The binder covered a largely hydrophobic surface of the target, a putative phage metallopeptidase domain-containing protein. The site spanned several strands and an adjoining helix, with charged residues along its edges.

Target sequence: MDVETAADVQEIMDDIVRTLGLGHINEFRIICMRSRNAKAHAYARIWNLPDIWQKALEVKAFYVIEVLSEKFDVLGETEKKKVIIHELLHIPKTFSGALLGHAYGNKRIDGRTVESIYKEYIRRKQSE

Starting design, a 63-residue minibinder: NEDEDDSMVYFMGMYFIIKKVLGDKYEDLLEKLLKNLKQAKSFEEADKAMQDFLKEYKKRKKQ

Backbone model:
Amino acid sequence: MDVETAADVQEIMDDIVRTLGLGHINEFRIICMRSRNAKAHAYARIWNLPDIWQKALEVKAFYVIEVLSEKFDVLGETEKKKVIIHELLHIPKTFSGALLGHAYGNKRIDGRTVESIYKEYIRRKQSE
Amino acid sequence: NEDEDDSMVYFMGMYFIIKKVLGDKYEDLLEKLLKNLKQAKSFEEADKAMQDFLKEYKKRKKQ
Repeated sequence: MDVETAADVQEIMDDIVRTLGLGHINEFRIICMRSRNAKAHAYARIWNLPDIWQKALEVKAFYVIEVLSEKFDVLGETEKKKVIIHELLHIPKTFSGALLGHAYGNKRIDGRTVESIYKEYIRRKQSE
Repeated sequence: NEDEDDSMVYFMGMYFIIKKVLGDKYEDLLEKLLKNLKQAKSFEEADKAMQDFLKEYKKRKKQ
């Protein structure tokens, strides 16, 4: 299994964040990566910098969005954007370094929520 | 297995974050960390590489 930075995914993420006006997201502190020959059954995953490392390096929160090459790269552009939107929904509004589960509090991370956000993204892109 | 893949993604993600934060300041330590992470055959070997990096980083930071 190999892991590398993914500039194409970073561009997709940056475009989504800018277009939707996600002011709590700091793109500099999100690293987009691609894994190859991974065994997990997912299109993408999100990881966080553990608190002990935040303290040791004296830095604020960082996140990693991993796309799994064999599953993600064959998706159409619409599906790629929806996958990245899904991962971004795990990031709390505080940008704290924590990760939200799919049913955290009164918010759900599910297909309907992702679809709704994607439609808003498209609406805003069409107004540009 | 999947646990070993998760460990590799975790440690490589950490490496890229550290590289982005530190830039050029600790190139020798970062090169050593990357080499050791890529050669690691277990979680314990990768974790040791991370801990050795942190130990040297803290040592130099105090100098």

All structures and binding outcomes here were computed, not measured. The binder's first helix supplied most of the interface, supported by its third. Each step mutated the reference, meaning the best design so far (initially the starting design), and was compared with it. Only improvements were carried forward.

## Step 1

With p.Asn1Trp/p.Val9Arg, predicted binding was reduced. Binder Val9, in the first helix, had rested against target Met1, Trp47 and Glu66. Arginine formed a salt bridge with Glu66 but left Trp47 and approached target Arg45, a possible source of repulsion. Binder Trp1 found no lasting contact, though its effect was not isolated.

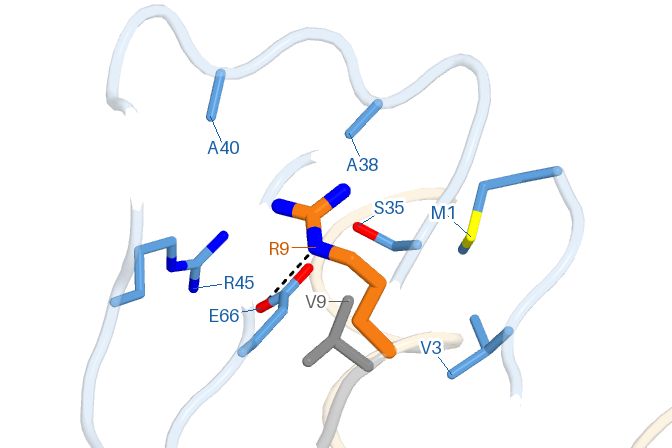
The p.Val9Arg site, with the old side chain gray, the new one orange and target residues, including Met1, Arg45 and Glu66, blue. In every panel, a dashed line is a polar contact in that particular model; the description keeps to bonds found in a majority of the models.

## Step 2

Predicted binding was essentially unchanged by p.Ile17Val. The shorter first-helix side chain lost target Val64 but kept Leu49 and Phe62, which apparently sufficed.

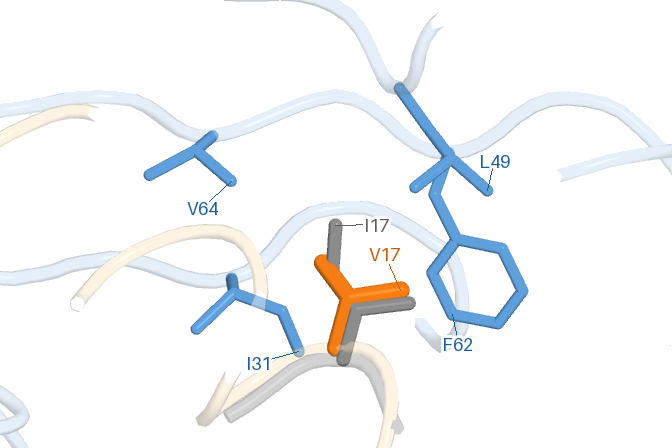
Mutation p.Ile17Val among target Ile31, Leu49, Phe62 and Val64.

## Step 3

The pair p.Met14Thr/p.Ile17Leu gave a predicted loss. In the first helix, binder residue 14 kept target Trp53 but lost Leu49, while residue 17 lost target Val64. Leucine's different branching, or thinner hydrophobic packing at both sites together, may have been responsible.

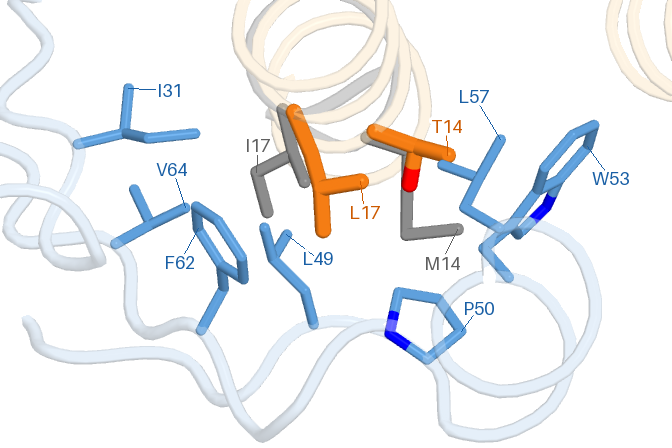
Mutations p.Met14Thr/p.Ile17Leu with target Leu49, Trp53, Phe62 and Val64.

## Step 4

After p.Val9Asn/p.Leu54Arg, predicted binding stayed about level. Binder Asn9 exchanged target Met1 and Trp47 for Val3 and a hydrogen bond to Glu66. Arg54, in the third helix, retained target Trp53 and Ala56 and added Ile52. The new contacts may have offset those lost.

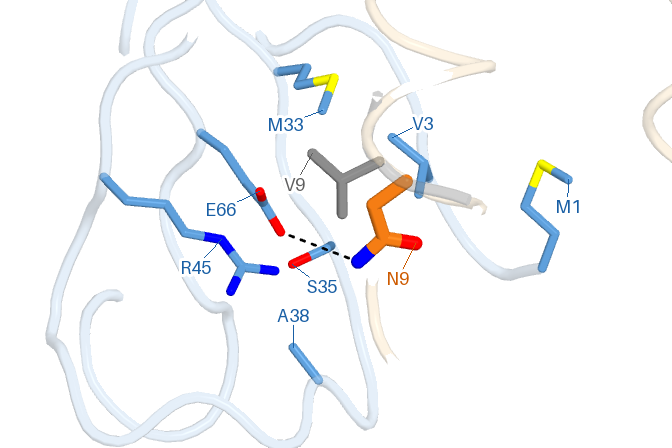
Mutation p.Val9Asn with target Met1, Val3 and Glu66.

## Step 5

Neither a predicted gain nor a loss followed p.Met8Tyr/p.Met50Val. Binder Tyr8, in the first helix, reached target Val3 as well as Met1, and Val50, in the third, preserved the contact with target Trp53. Binder Tyr57 lost touch with target Leu57.

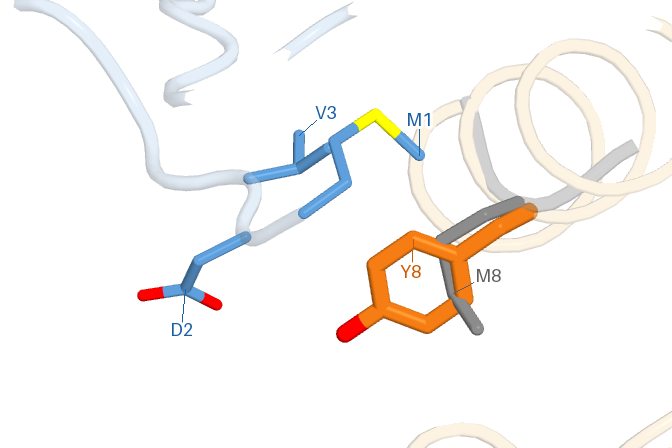
Mutation p.Met8Tyr beside target Met1, Asp2 and Val3.

## Step 6

The mutations p.Asp5Ala/p.Asp6Leu produced a large predicted loss. Early in the first helix, binder Asp5 had hydrogen-bonded to the backbone of target Lys39, and Asp6 had formed a salt bridge with target Arg45. Nonpolar side chains could supply neither interaction, which probably explained the loss, though each mutation's share was unknown.

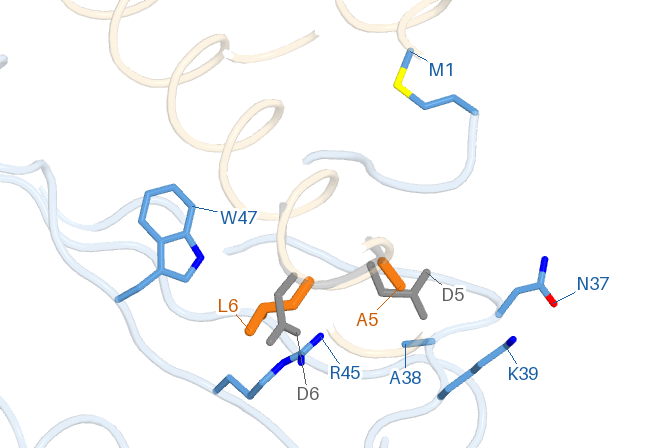
Mutations p.Asp5Ala/p.Asp6Leu near target Lys39, Arg45 and Trp47.

## Step 7

Introducing p.Gly13Leu left predicted binding about the same. Glycine, midway along the first helix, had only grazed target Met33 and Val64; leucine engaged both, plus Val3 and Trp47. Binder Asp6, Met8 and Val9 shed contacts, however, suggesting that the bulk disturbed its neighbours.

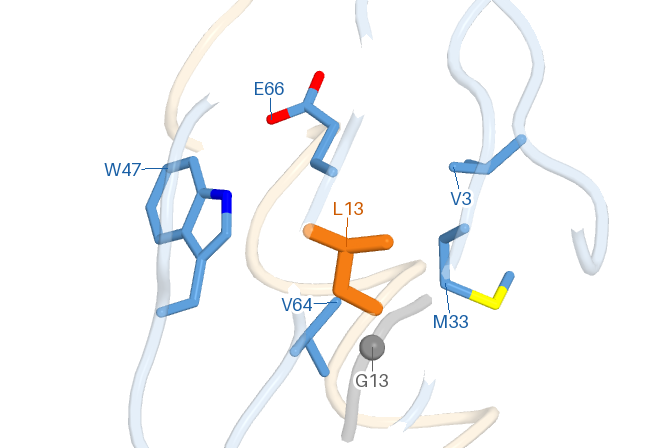
Mutation p.Gly13Leu facing target Val3, Met33, Trp47 and Val64.

## Step 8

Predicted binding held steady with p.Asp5Glu. The longer binder side chain kept its charge and its hydrogen bond to the backbone of target Lys39. Reaching target Ala38 brought no evident benefit.

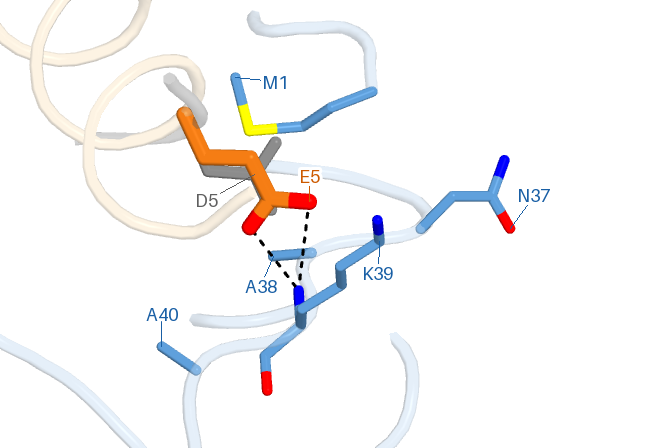
Mutation p.Asp5Glu alongside target Met1, Ala38 and Lys39.

## Step 9

For p.Asp5Val/p.Asp6Glu, the result was a predicted loss. Binder Val5 met target Ala38 but gave up Met1 and the Lys39 hydrogen bond. Binder Glu6 still paired with target Arg45 but left Trp47, as did binder Val9. Keeping the salt bridge was apparently not enough.

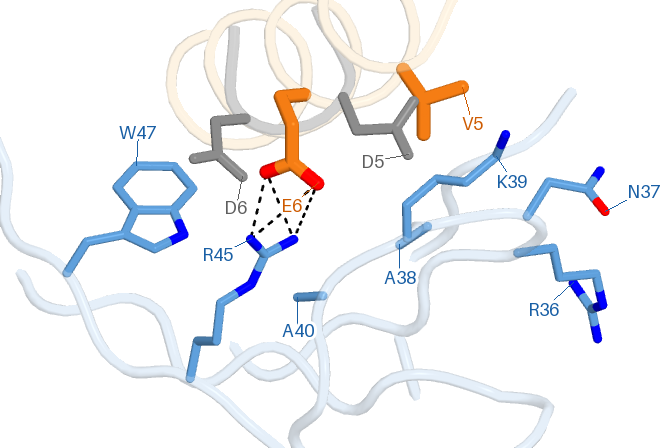
Mutations p.Asp5Val/p.Asp6Glu with target Ala38, Lys39, Arg45 and Trp47.

## Step 10

The single mutation p.Met12Val sharply reduced predicted binding. This first-helix residue kept target Val3 and even added Met33, while binder Phe16 lost target Glu4. These contacts did not explain so large a drop; valine's lower helix propensity may have contributed.

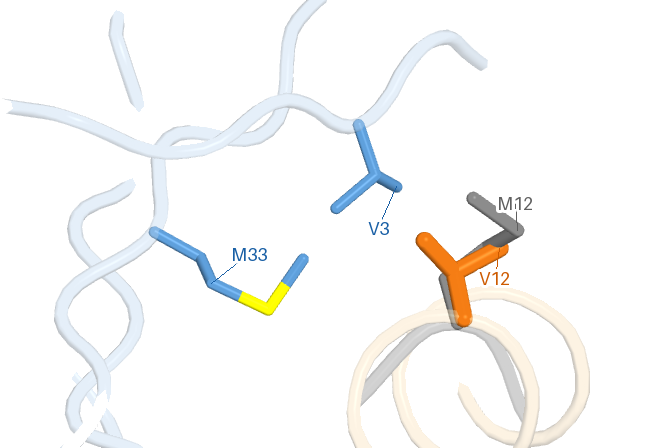
Mutation p.Met12Val next to target Val3 and Met33.

## Step 11

With p.Glu2Gln/p.Met14Thr, predicted binding was improved, and this design became the reference. Binder Gln2, at the start of the first helix, touched target Ala40 as glutamate had. Binder Thr14 again kept target Trp53 and lost Leu49. The contacts offered no clear reason for the gain, and neither mutation could be credited alone.

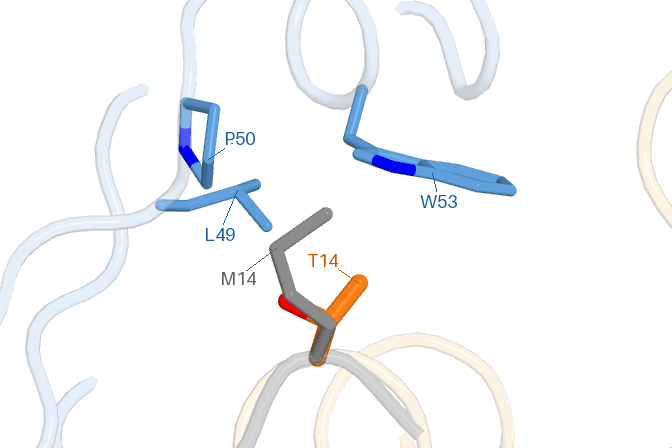
Mutation p.Met14Thr with target Leu49, Pro50 and Trp53.

## Step 12

Against the new reference, p.Lys38Tyr left predicted binding effectively unchanged. Lysine, in the binder's second helix, had made no persistent contact. Tyrosine hydrogen-bonded to the backbone of target Val3, perhaps merely replacing a bond to water.

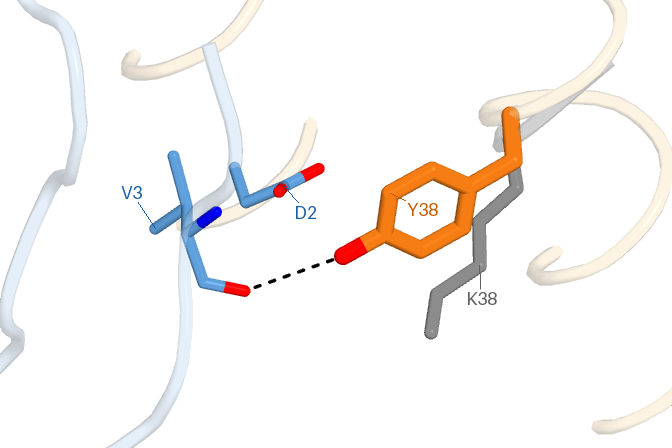
Mutation p.Lys38Tyr near target Asp2 and Val3.

## Step 13

The pair p.Asn1Asp/p.Lys55Glu made no appreciable difference to predicted binding. The binder's terminal residue still only brushed target Lys39, and third-helix residue 55 stayed off the interface, so the new charges probably had little to act on.

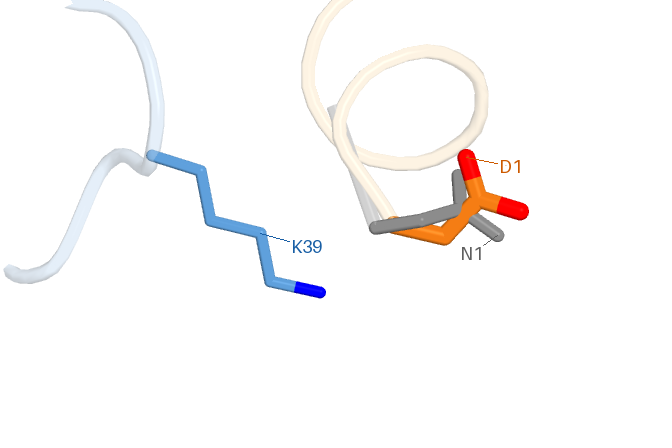
Mutation p.Asn1Asp beside target Lys39.

## Step 14

Introducing p.Gly13Ala brought a predicted gain, and the mutation joined the reference. The added methyl group settled against target Met33, Trp47 and Val64. Binder Tyr10 gained hydrogen bonding to target Asn48 and Gln2 reached target Lys39, although binder Asp6 and Met8 lost contacts. Alanine plausibly filled a small gap and steadied the helix with less crowding than leucine, which had been tried on the earlier reference.

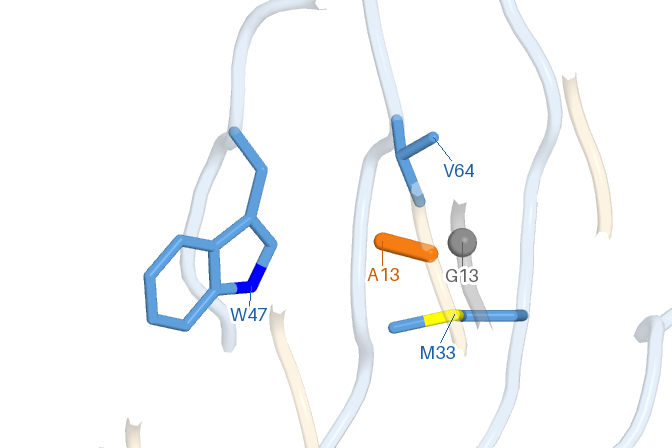
Mutation p.Gly13Ala facing target Met33, Trp47 and Val64.

## Step 15

Predicted binding was much the same after p.Leu54Lys. Binder residue 54 stayed on target Trp53 and added Ala56, so lysine's aliphatic stem seemed able to stand in for leucine.

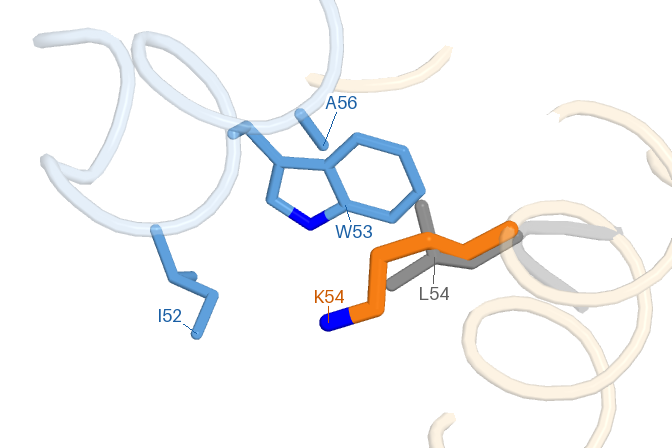
Mutation p.Leu54Lys with target Ile52, Trp53 and Ala56.

## Step 16

Combining p.Asn1Ser/p.Ile18Leu greatly reduced predicted binding. Binder residue 1 remained marginal, while first-helix Leu18 kept target Trp53 and added Leu57. Elsewhere, binder Tyr10 lost target Trp47 and its bond to the Asn48 backbone, and Gln2 lost target Lys39. Leucine may have shifted the helix, but the mutations were not tested separately.

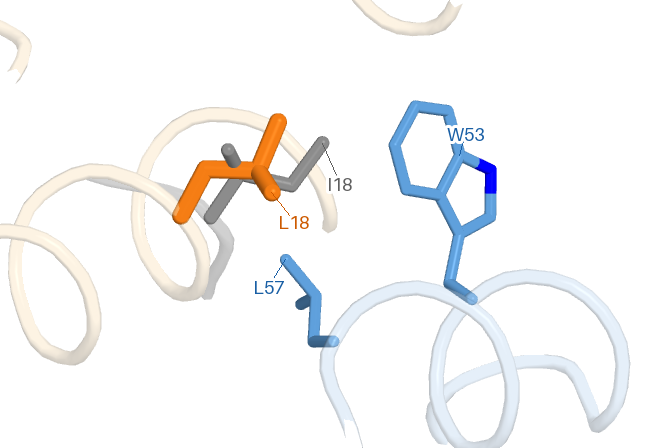
Mutation p.Ile18Leu beside target Trp53 and Leu57.

## Step 17

The pair p.Asp6Val/p.Phe16Val led to a large predicted loss. Binder Val6 touched target Trp47 but could not pair with Arg45. In the first helix, binder Phe16 had spread across target Val3, Glu4, Thr5, Ile31 and Met33, whereas valine fell short of Val3 and Glu4. The missing charge, the missing ring or both could have mattered.

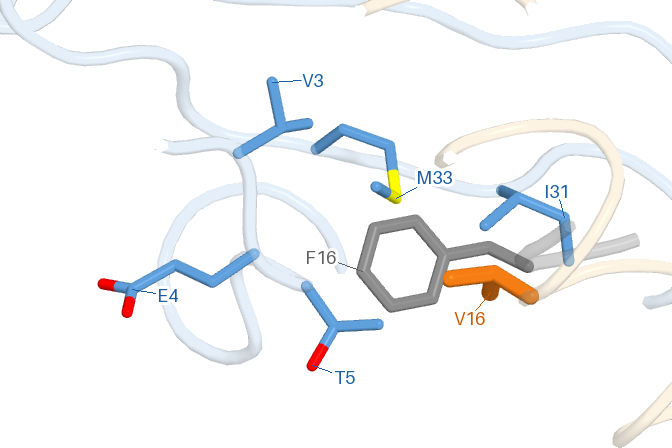
Mutation p.Phe16Val with target Val3, Glu4, Thr5, Ile31 and Met33.

## Step 18

With p.Met8Phe/p.Tyr10Gly, predicted binding was roughly unchanged. Binder Gly10 gave up target Pro50 and the Asn48 hydrogen bonds, and scarcely reached Trp47. Binder Phe8 lay against target Met1 and Val3, where methionine had only skimmed Met1. Either this compensated, or Tyr10 mattered less than its contacts implied.

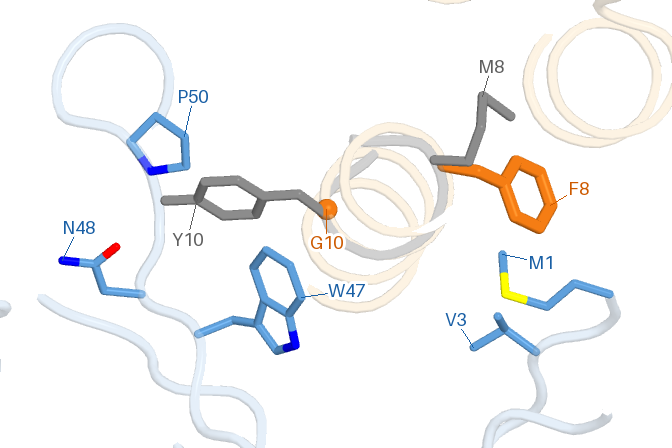
Mutations p.Met8Phe/p.Tyr10Gly with target Met1, Val3, Trp47, Asn48 and Pro50.

## What the predictions favored

The best design came from step 14 and carried p.Glu2Gln/p.Gly13Ala/p.Met14Thr, a large predicted gain over the start, with a confidently modelled interface.

Final sequence: NQDEDDSMVYFMATYFIIKKVLGDKYEDLLEKLLKNLKQAKSFEEADKAMQDFLKEYKKRKKQ

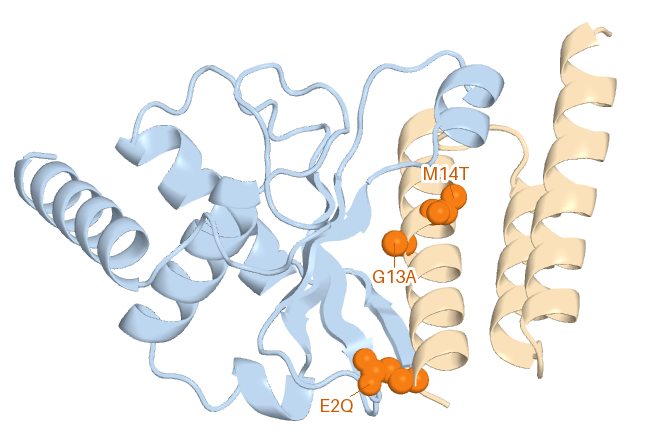
The final complex, with the target pale blue, the binder pale orange and the side chains from p.Glu2Gln/p.Gly13Ala/p.Met14Thr as orange spheres.

The predictions favored a first helix with a closely fitted hydrophobic face: flexible Met12 against target Val3, small Ala13 against target Met33, Trp47 and Val64, aromatic Phe16 across the strands, and isoleucine or valine at 17 against target Leu49 and Phe62. Binder Thr14 and Ile18 joined the third helix around target Trp53, although Thr14 was favored only in combination with Gln2.

They also favored polar anchors at the edge: aspartate or glutamate at binder position 5 for the backbone of target Lys39, and aspartate at 6 for target Arg45. Binder positions 8, 10, 38, 50, 54 and 55 tolerated the replacements tried, and extra contacts alone often added nothing.

The clearest single choice to avoid was valine at binder position 12. On the less certain evidence of paired mutations, the predictions also disfavored nonpolar residues at 5 and 6, arginine at 9, valine at 16, and leucine at 17 or 18.